# Substitutions in a minibinder against a Haloarculaceae DUF7344 domain-containing protein

Target, the DUF7344 domain-containing protein: MQITMTKTQHTANEGSTDSDLSVTTIFELLTSERRRRALQYLTQAVGAVPISDLADQLTLWEGEHTREQYERVCTSLFHVHLPKMADAGVVQYDPACETVHPQEAIEQITPYLELAGLSDR

Starting minibinder: MSLAAIKAKLAEIEKYNEDFKDDEDFKEAIRFFKNLLEAYQDPNLSERQKESIEELVEAAYKFAMEKIESQ

Structure prediction before any mutation:
Amino acid sequence: MQITMTKTQHTANEGSTDSDLSVTTIFELLTSERRRRALQYLTQAVGAVPISDLADQLTLWEGEHTREQYERVCTSLFHVHLPKMADAGVVQYDPACETVHPQEAIEQITPYLELAGLSDR
Amino acid sequence: MSLAAIKAKLAEIEKYNEDFKDDEDFKEAIRFFKNLLEAYQDPNLSERQKESIEELVEAAYKFAMEKIESQ
Repeated sequence: MQITMTKTQHTANEGSTDSDLSVTTIFELLTSERRRRALQYLTQAVGAVPISDLADQLTLWEGEHTREQYERVCTSLFHVHLPKMADAGVVQYDPACETVHPQEAIEQITPYLELAGLSDR
Repeated sequence: MSLAAIKAKLAEIEKYNEDFKDDEDFKEAIRFFKNLLEAYQDPNLSERQKESIEELVEAAYKFAMEKIESQ
């Protein structure tokens, strides 16, 4: 009677494979081009990322280098994209310090980002 | 899943592009689907990469169909 562990390879371990993202969650994170580029930036970061740096980079990638575009990017990050990423557990979002900290789970998105990013252009 | 099946799913949901021309989430899902189709044709993909693309294709298809069926 070997095994009681029938099923999940995620028993008792927290903060490791027990935080696996579902494909539905990954898809939802990857539907927005702006959110995909934000995730690409965040997967390469070390430590906390100022939201202003993220917004600057997104504005540059979108090719429109105006104050109005930067403010639209910030608005969408604060109200749409960072909340979705935080809800999925791939970032922690600190509005008081205005920083985003990538979490270990973000590594699970990287392979899908690479596949989706091959055709971003 | 086969390349032909992926193309057929895209063609099916694209029939509704005009119905959803003001729906940015639908338009982004279509563009994402097209990107996945292009990536799927890369001859250097591993089997796991093909499976990952197929999973995302199914998720994108489901998302689009739920919107279509709700209108």

All structures and outcomes described here were predicted by computation, and none was measured in a laboratory.

## Round 1: Ala59→Leu

When Ala59→Leu was applied to the binder, binding was predicted to weaken sharply. Ala59, in helix 3, had rested against the target's Phe27. The leucine variant could not be placed reliably on the target, so crowding by its branched side chain was only a possible explanation. The starting design remained the current lead.

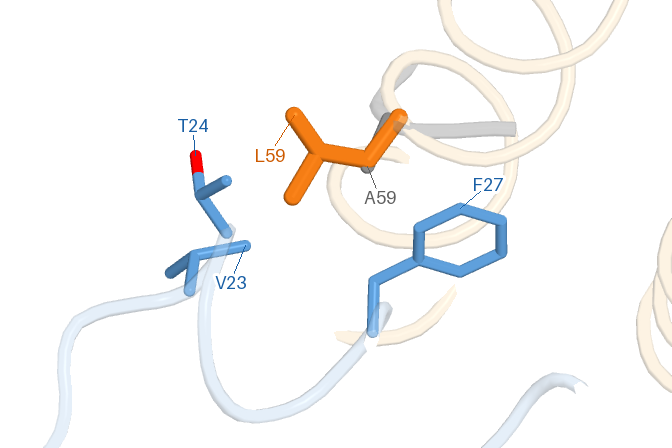
Ala59→Leu beside target Val23, Thr24 and Phe27, with the old side chain in gray, the new one in orange and target residues in blue. Dashes in these pictures mark polar contacts in a single prediction; some don't hold up in repeat predictions, and the text doesn't count them.

## Round 2: Phe63→Tyr

The predicted outcome of Phe63→Tyr was a large gain in binding. Either ring at this helix 3 position lay against target Phe27, while elsewhere binder Phe32 picked up a contact with target Thr31. The added hydroxyl had no evident hydrogen-bond partner on the target, leaving the size of the gain unexplained. Tyr63 was carried forward.

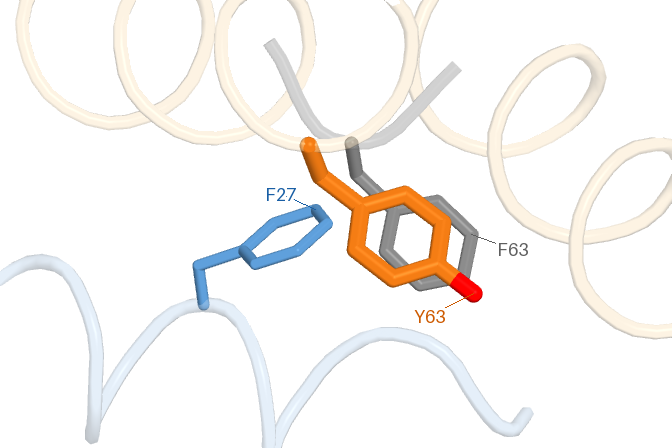
Phe63→Tyr next to target Phe27.

## Round 3: Ser52→Met

Bottom line on Ser52→Met: improved predicted binding. Serine, in helix 3, had reached only target Tyr112, whereas methionine also met Pro111 and Leu115. Its longer, nonpolar side chain plausibly covered more of this hydrophobic patch. Met52 joined Tyr63 in the current lead.

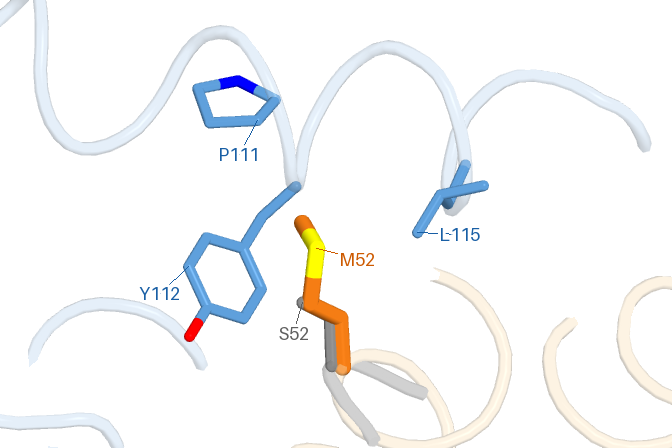
Ser52→Met with target Pro111, Tyr112 and Leu115.

## Round 4: Ile13→Val

With Ile13→Val in place, binding was expected to stay about the same. Neither residue at this helix 1 position made a consistent contact with the target, which probably explained why removing one carbon mattered little. Ile13 was kept.

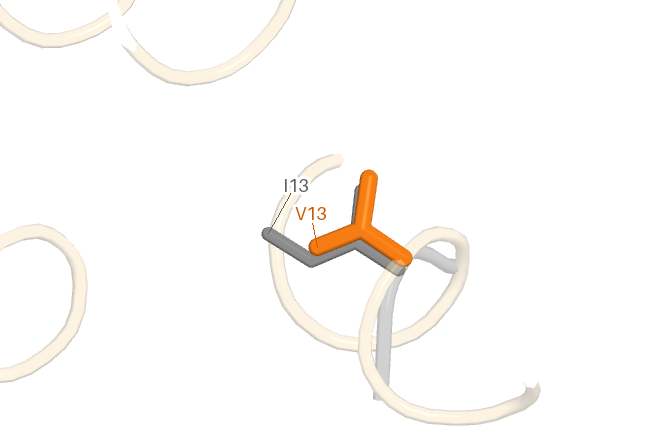
Ile13→Val, with no target residue near enough to be shown.

## Round 5: Glu28→Val

The computed outcome of Glu28→Val was a large loss of binding. Glutamate, in helix 2, had lain along target Thr31 and Ser32, but valine touched only Thr31. Binder Phe32 also lost touch with target Thr31 and Arg36. A short, branched hydrocarbon seemed a poor match for this polar stretch, and Glu28 stayed.

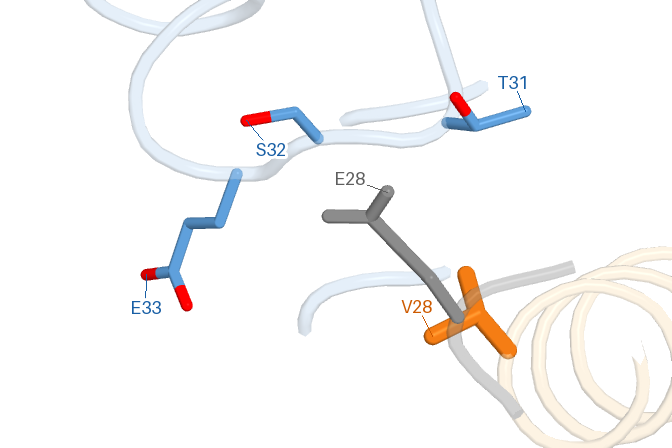
Glu28→Val near target Thr31, Ser32 and Glu33.

## Round 6: Asp42→Tyr

Bottom line on Asp42→Tyr: better modelled binding. Aspartate, in a binder loop, had made no lasting contact with the target. Tyrosine leaned on target Leu118 and formed a hydrogen bond to its backbone, so its greater reach apparently extended the interface. Tyr42 was added to the current lead alongside Met52 and Tyr63.

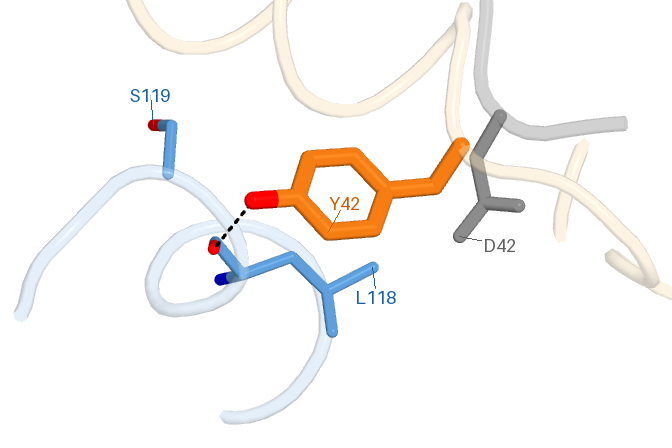
Asp42→Tyr beside target Leu118 and Ser119.

## Round 7: Met52→Tyr

When Met52→Tyr was applied, predicted binding hardly changed. The ring covered the same target residues as methionine, Pro111, Tyr112 and Leu115, and binder Glu55 gained some packing against target Tyr112. The patch appeared to accept an aromatic side chain without rewarding it, so Met52 was retained.

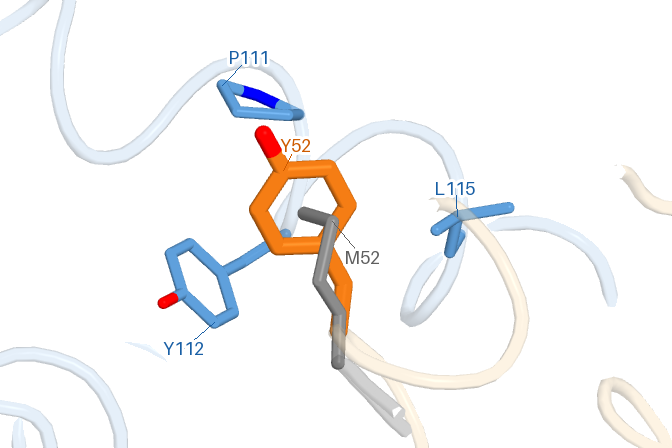
Met52→Tyr with target Pro111, Tyr112 and Leu115.

## Round 8: Tyr63→Phe

The outcome of Tyr63→Phe was no real change in predicted binding. Both rings rested on target Phe27. The hydroxyl, strongly favored in round 2, thus seemed dispensable in a binder that now carried Tyr42 and Met52, although the contacts did not show why. The current lead kept Tyr63.

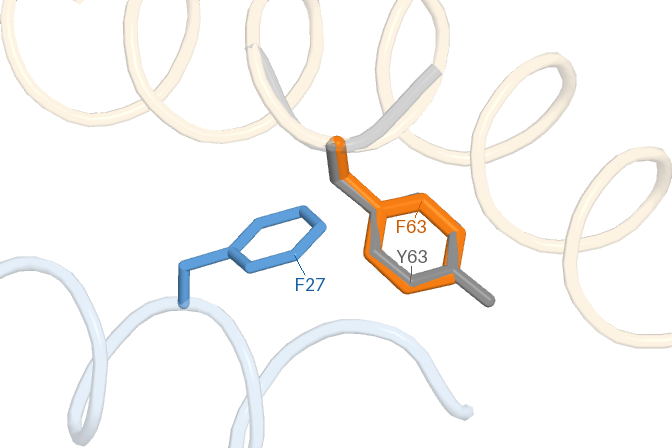
Tyr63→Phe next to target Phe27.

## Round 9: Leu56→Met

Bottom line on Leu56→Met: poorer predicted binding. From helix 3, leucine had bridged target Phe27 and Tyr112, while methionine held only Tyr112. Both side chains are hydrophobic, so the difference probably lay in shape, with leucine's forked end better able to meet both rings. Leu56 stayed.

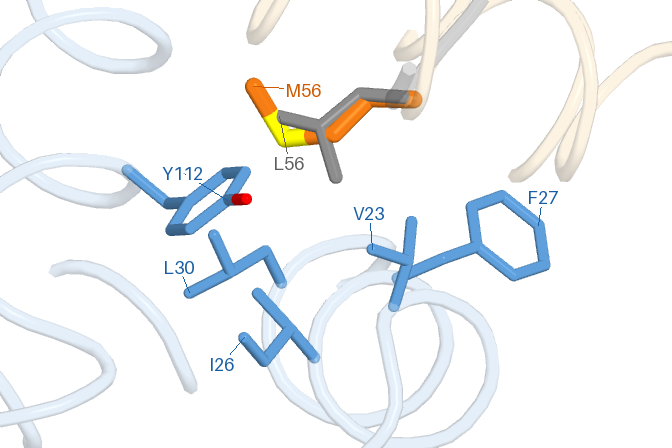
Leu56→Met among target Val23, Ile26, Phe27, Leu30 and Tyr112.

## Round 10: Leu56→Phe

With Leu56→Phe, binding was expected to weaken greatly. Phenylalanine kept target Phe27 and Tyr112 and also reached Val23, Ile26 and Leu30, but contacts changed along helix 2. Binder Glu28 left target Thr31, and binder Glu38 left target Ser119. The backbone hydrogen bond between binder Asn35 and Ser119 gave way to packing by binder Asn35 and Ala39. The bulkier ring may have shifted how the binder sat, at a cost that outweighed its local gains. Leu56 was again retained.

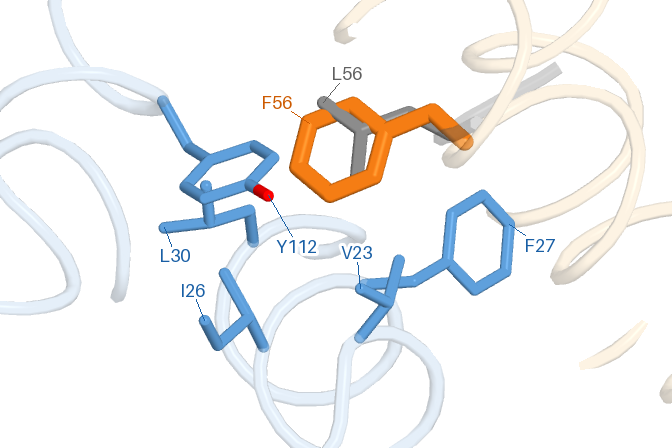
Leu56→Phe among target Val23, Ile26, Phe27, Leu30 and Tyr112.

## Round 11: Ala59→Lys

The modelled outcome of Ala59→Lys was essentially unchanged binding. Lysine preserved alanine's contact with target Phe27, added Val23 and Thr24, and hydrogen-bonded to Thr24. The cost of restraining a flexible, charged chain may have offset these additions. The result also suggested that leucine's difficulty in round 1 came from something other than size alone. Ala59 was kept.

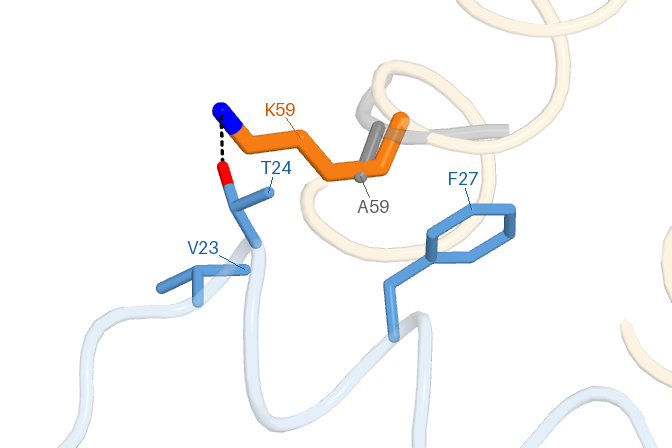
Ala59→Lys beside target Val23, Thr24 and Phe27.

## Round 12: Met52→Ser

Bottom line on Met52→Ser: predicted binding largely unaffected. Serine gave up target Pro111 and Leu115 and touched only Tyr112. The advantage methionine had shown in round 3 was no longer apparent, perhaps because binder Tyr42 now lent support elsewhere. Met52 remained in the current lead.

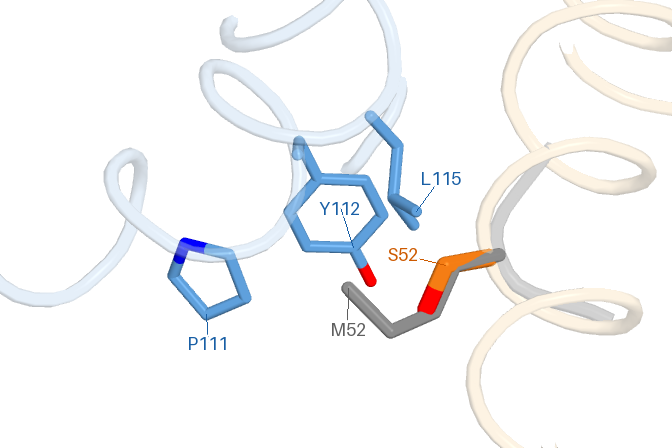
Met52→Ser with target Pro111, Tyr112 and Leu115.

## Round 13: Gln49→Val

When Gln49→Val was applied, computed binding fell steeply. Glutamine, in helix 3, had lain against target Leu115, which the shorter valine only grazed. Binder Glu28 and Phe32 also lost target Thr31, and binder Glu38 lost target Ser119. Reach seemed to matter more here than hydrophobicity, and Gln49 stayed.

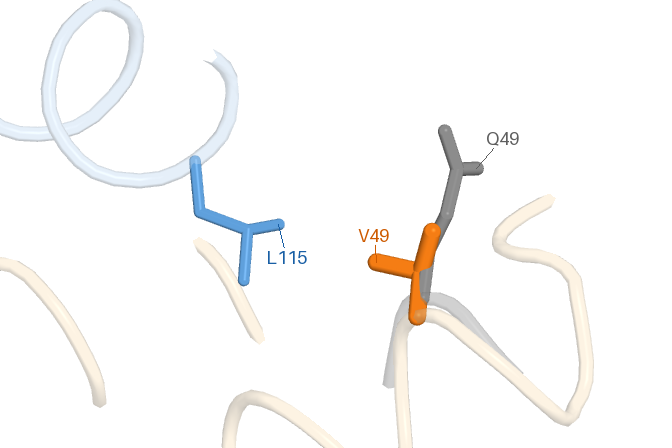
Gln49→Val next to target Leu115.

## Round 14: Phe32→Tyr

The predicted outcome of Phe32→Tyr was a large loss of binding. Phenylalanine, in helix 2, had nestled among target Phe27, Leu30, Thr31, Arg36 and Ala116, and tyrosine kept all but Ala116. Binder Ala59 gained target Val23, but binder Asn35 lost its backbone hydrogen bond with target Ser119, and binder Ala39 parted from target Leu118. The site probably had little room for a polar hydroxyl. Phe32 was retained.

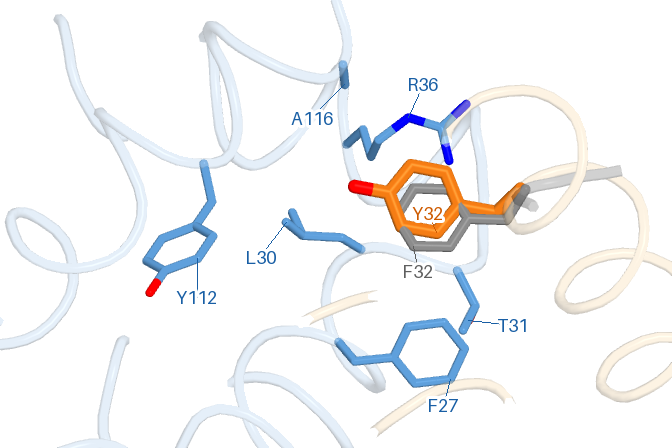
Phe32→Tyr among target Phe27, Leu30, Thr31, Arg36, Tyr112 and Ala116.

## Round 15: Met52→Gly

Bottom line on Met52→Gly: much poorer modelled binding. Glycine lost target Pro111 and scarcely brushed Tyr112 and Leu115, although binder Ala59 picked up target Val23. Since serine had been tolerated, the likely problem was having no side chain at all, which removes packing and can also loosen a helix. Met52 stayed.

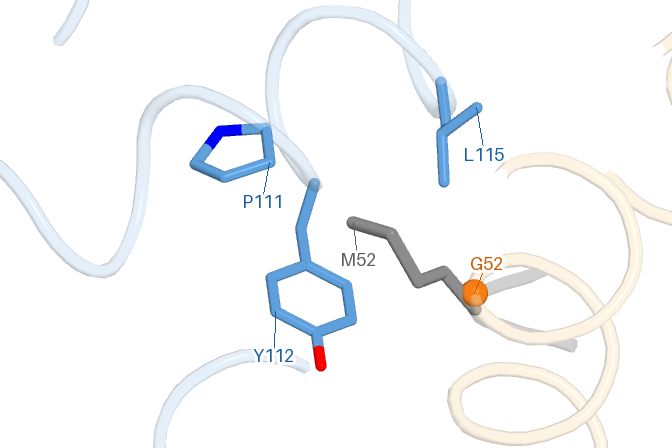
Met52→Gly with target Pro111, Tyr112 and Leu115.

## Round 16: Glu55→Gln

With Glu55→Gln, binding was expected to hold roughly steady. Either residue at this helix 3 position touched target Val23 and hydrogen-bonded to target Tyr112, so the negative charge appeared unnecessary. The current lead kept Glu55.

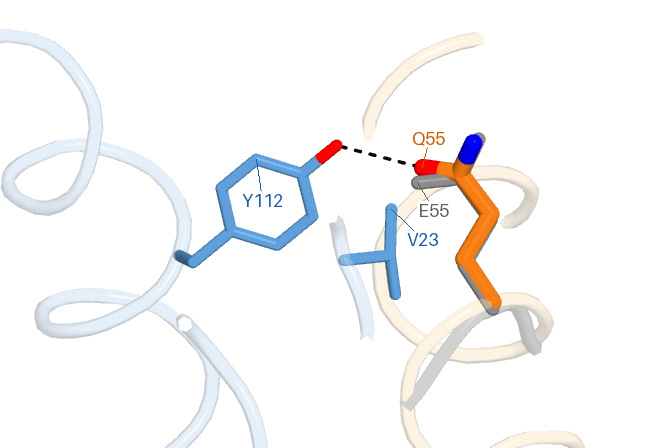
Glu55→Gln beside target Val23 and Tyr112.

## Round 17: Tyr42→Trp

The outcome of Tyr42→Trp was no real change in computed binding. Tryptophan still rested on target Leu118 but lacked the hydrogen bond to its backbone. Either that bond contributed little or the larger ring made up for it. Tyr42 was retained.

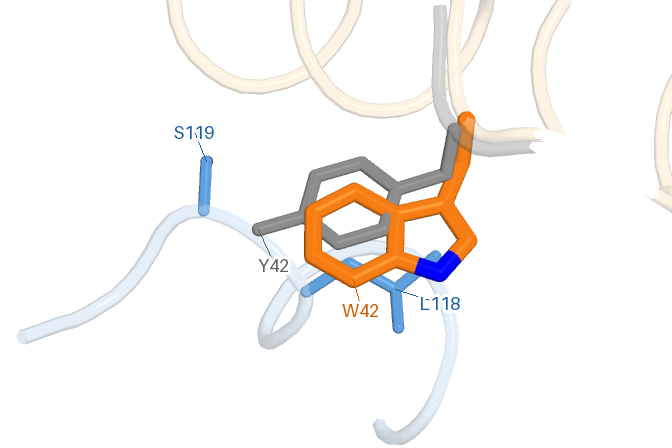
Tyr42→Trp beside target Leu118 and Ser119.

## The design with Asp42→Tyr, Ser52→Met and Phe63→Tyr

The best design overall was the current lead established in round 6. It was predicted to bind far better than the starting minibinder, and its interface was modelled with confidence.

Final sequence: MSLAAIKAKLAEIEKYNEDFKDDEDFKEAIRFFKNLLEAYQYPNLSERQKEMIEELVEAAYKYAMEKIESQ

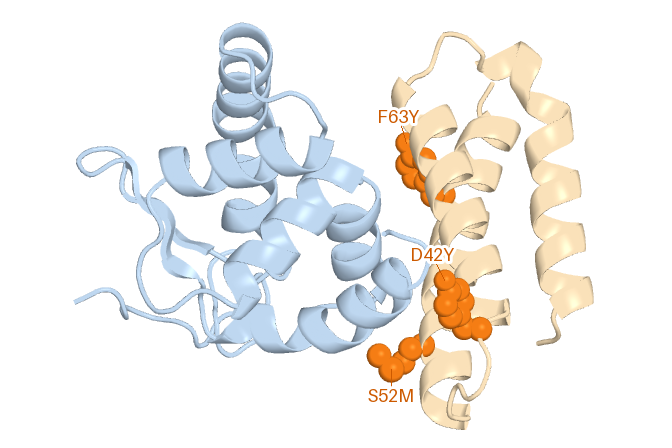
The whole final complex, with the target in pale blue, the binder in pale orange and the substituted side chains Tyr42, Met52 and Tyr63 as orange spheres.

## What the target wants from a binder

The predictions favored a closely fitted hydrophobic center, with binder Phe32 against target Phe27, Leu30 and Ala116, and binder Leu56 spanning target Phe27 and Tyr112. Around it, binder Ala59, Ala60 and an aromatic ring at 63 lined target Phe27, while binder Ile53 met target Leu115. Tyrosine at 63 was strongly preferred in the starting design, though phenylalanine later did about as well.

At the edges, the predictions favored side chains with reach: binder Glu28 toward target Thr31 and Ser32, binder Gln49 toward target Leu115, and tyrosine or tryptophan at 42 over target Leu118. Glutamate or glutamine at 55 supplied a hydrogen bond to target Tyr112. In the final design, binder position 52 accepted methionine, tyrosine or serine, and position 59 tolerated lysine.

The binder residues to avoid were valine at 28 or 49, tyrosine at 32, glycine at 52, leucine at 59, and phenylalanine or, less severely, methionine at 56. Extra local contacts did not guarantee better predicted binding, and several of the largest losses came with disturbed contacts between binder helix 2 and target Thr31 or Ser119.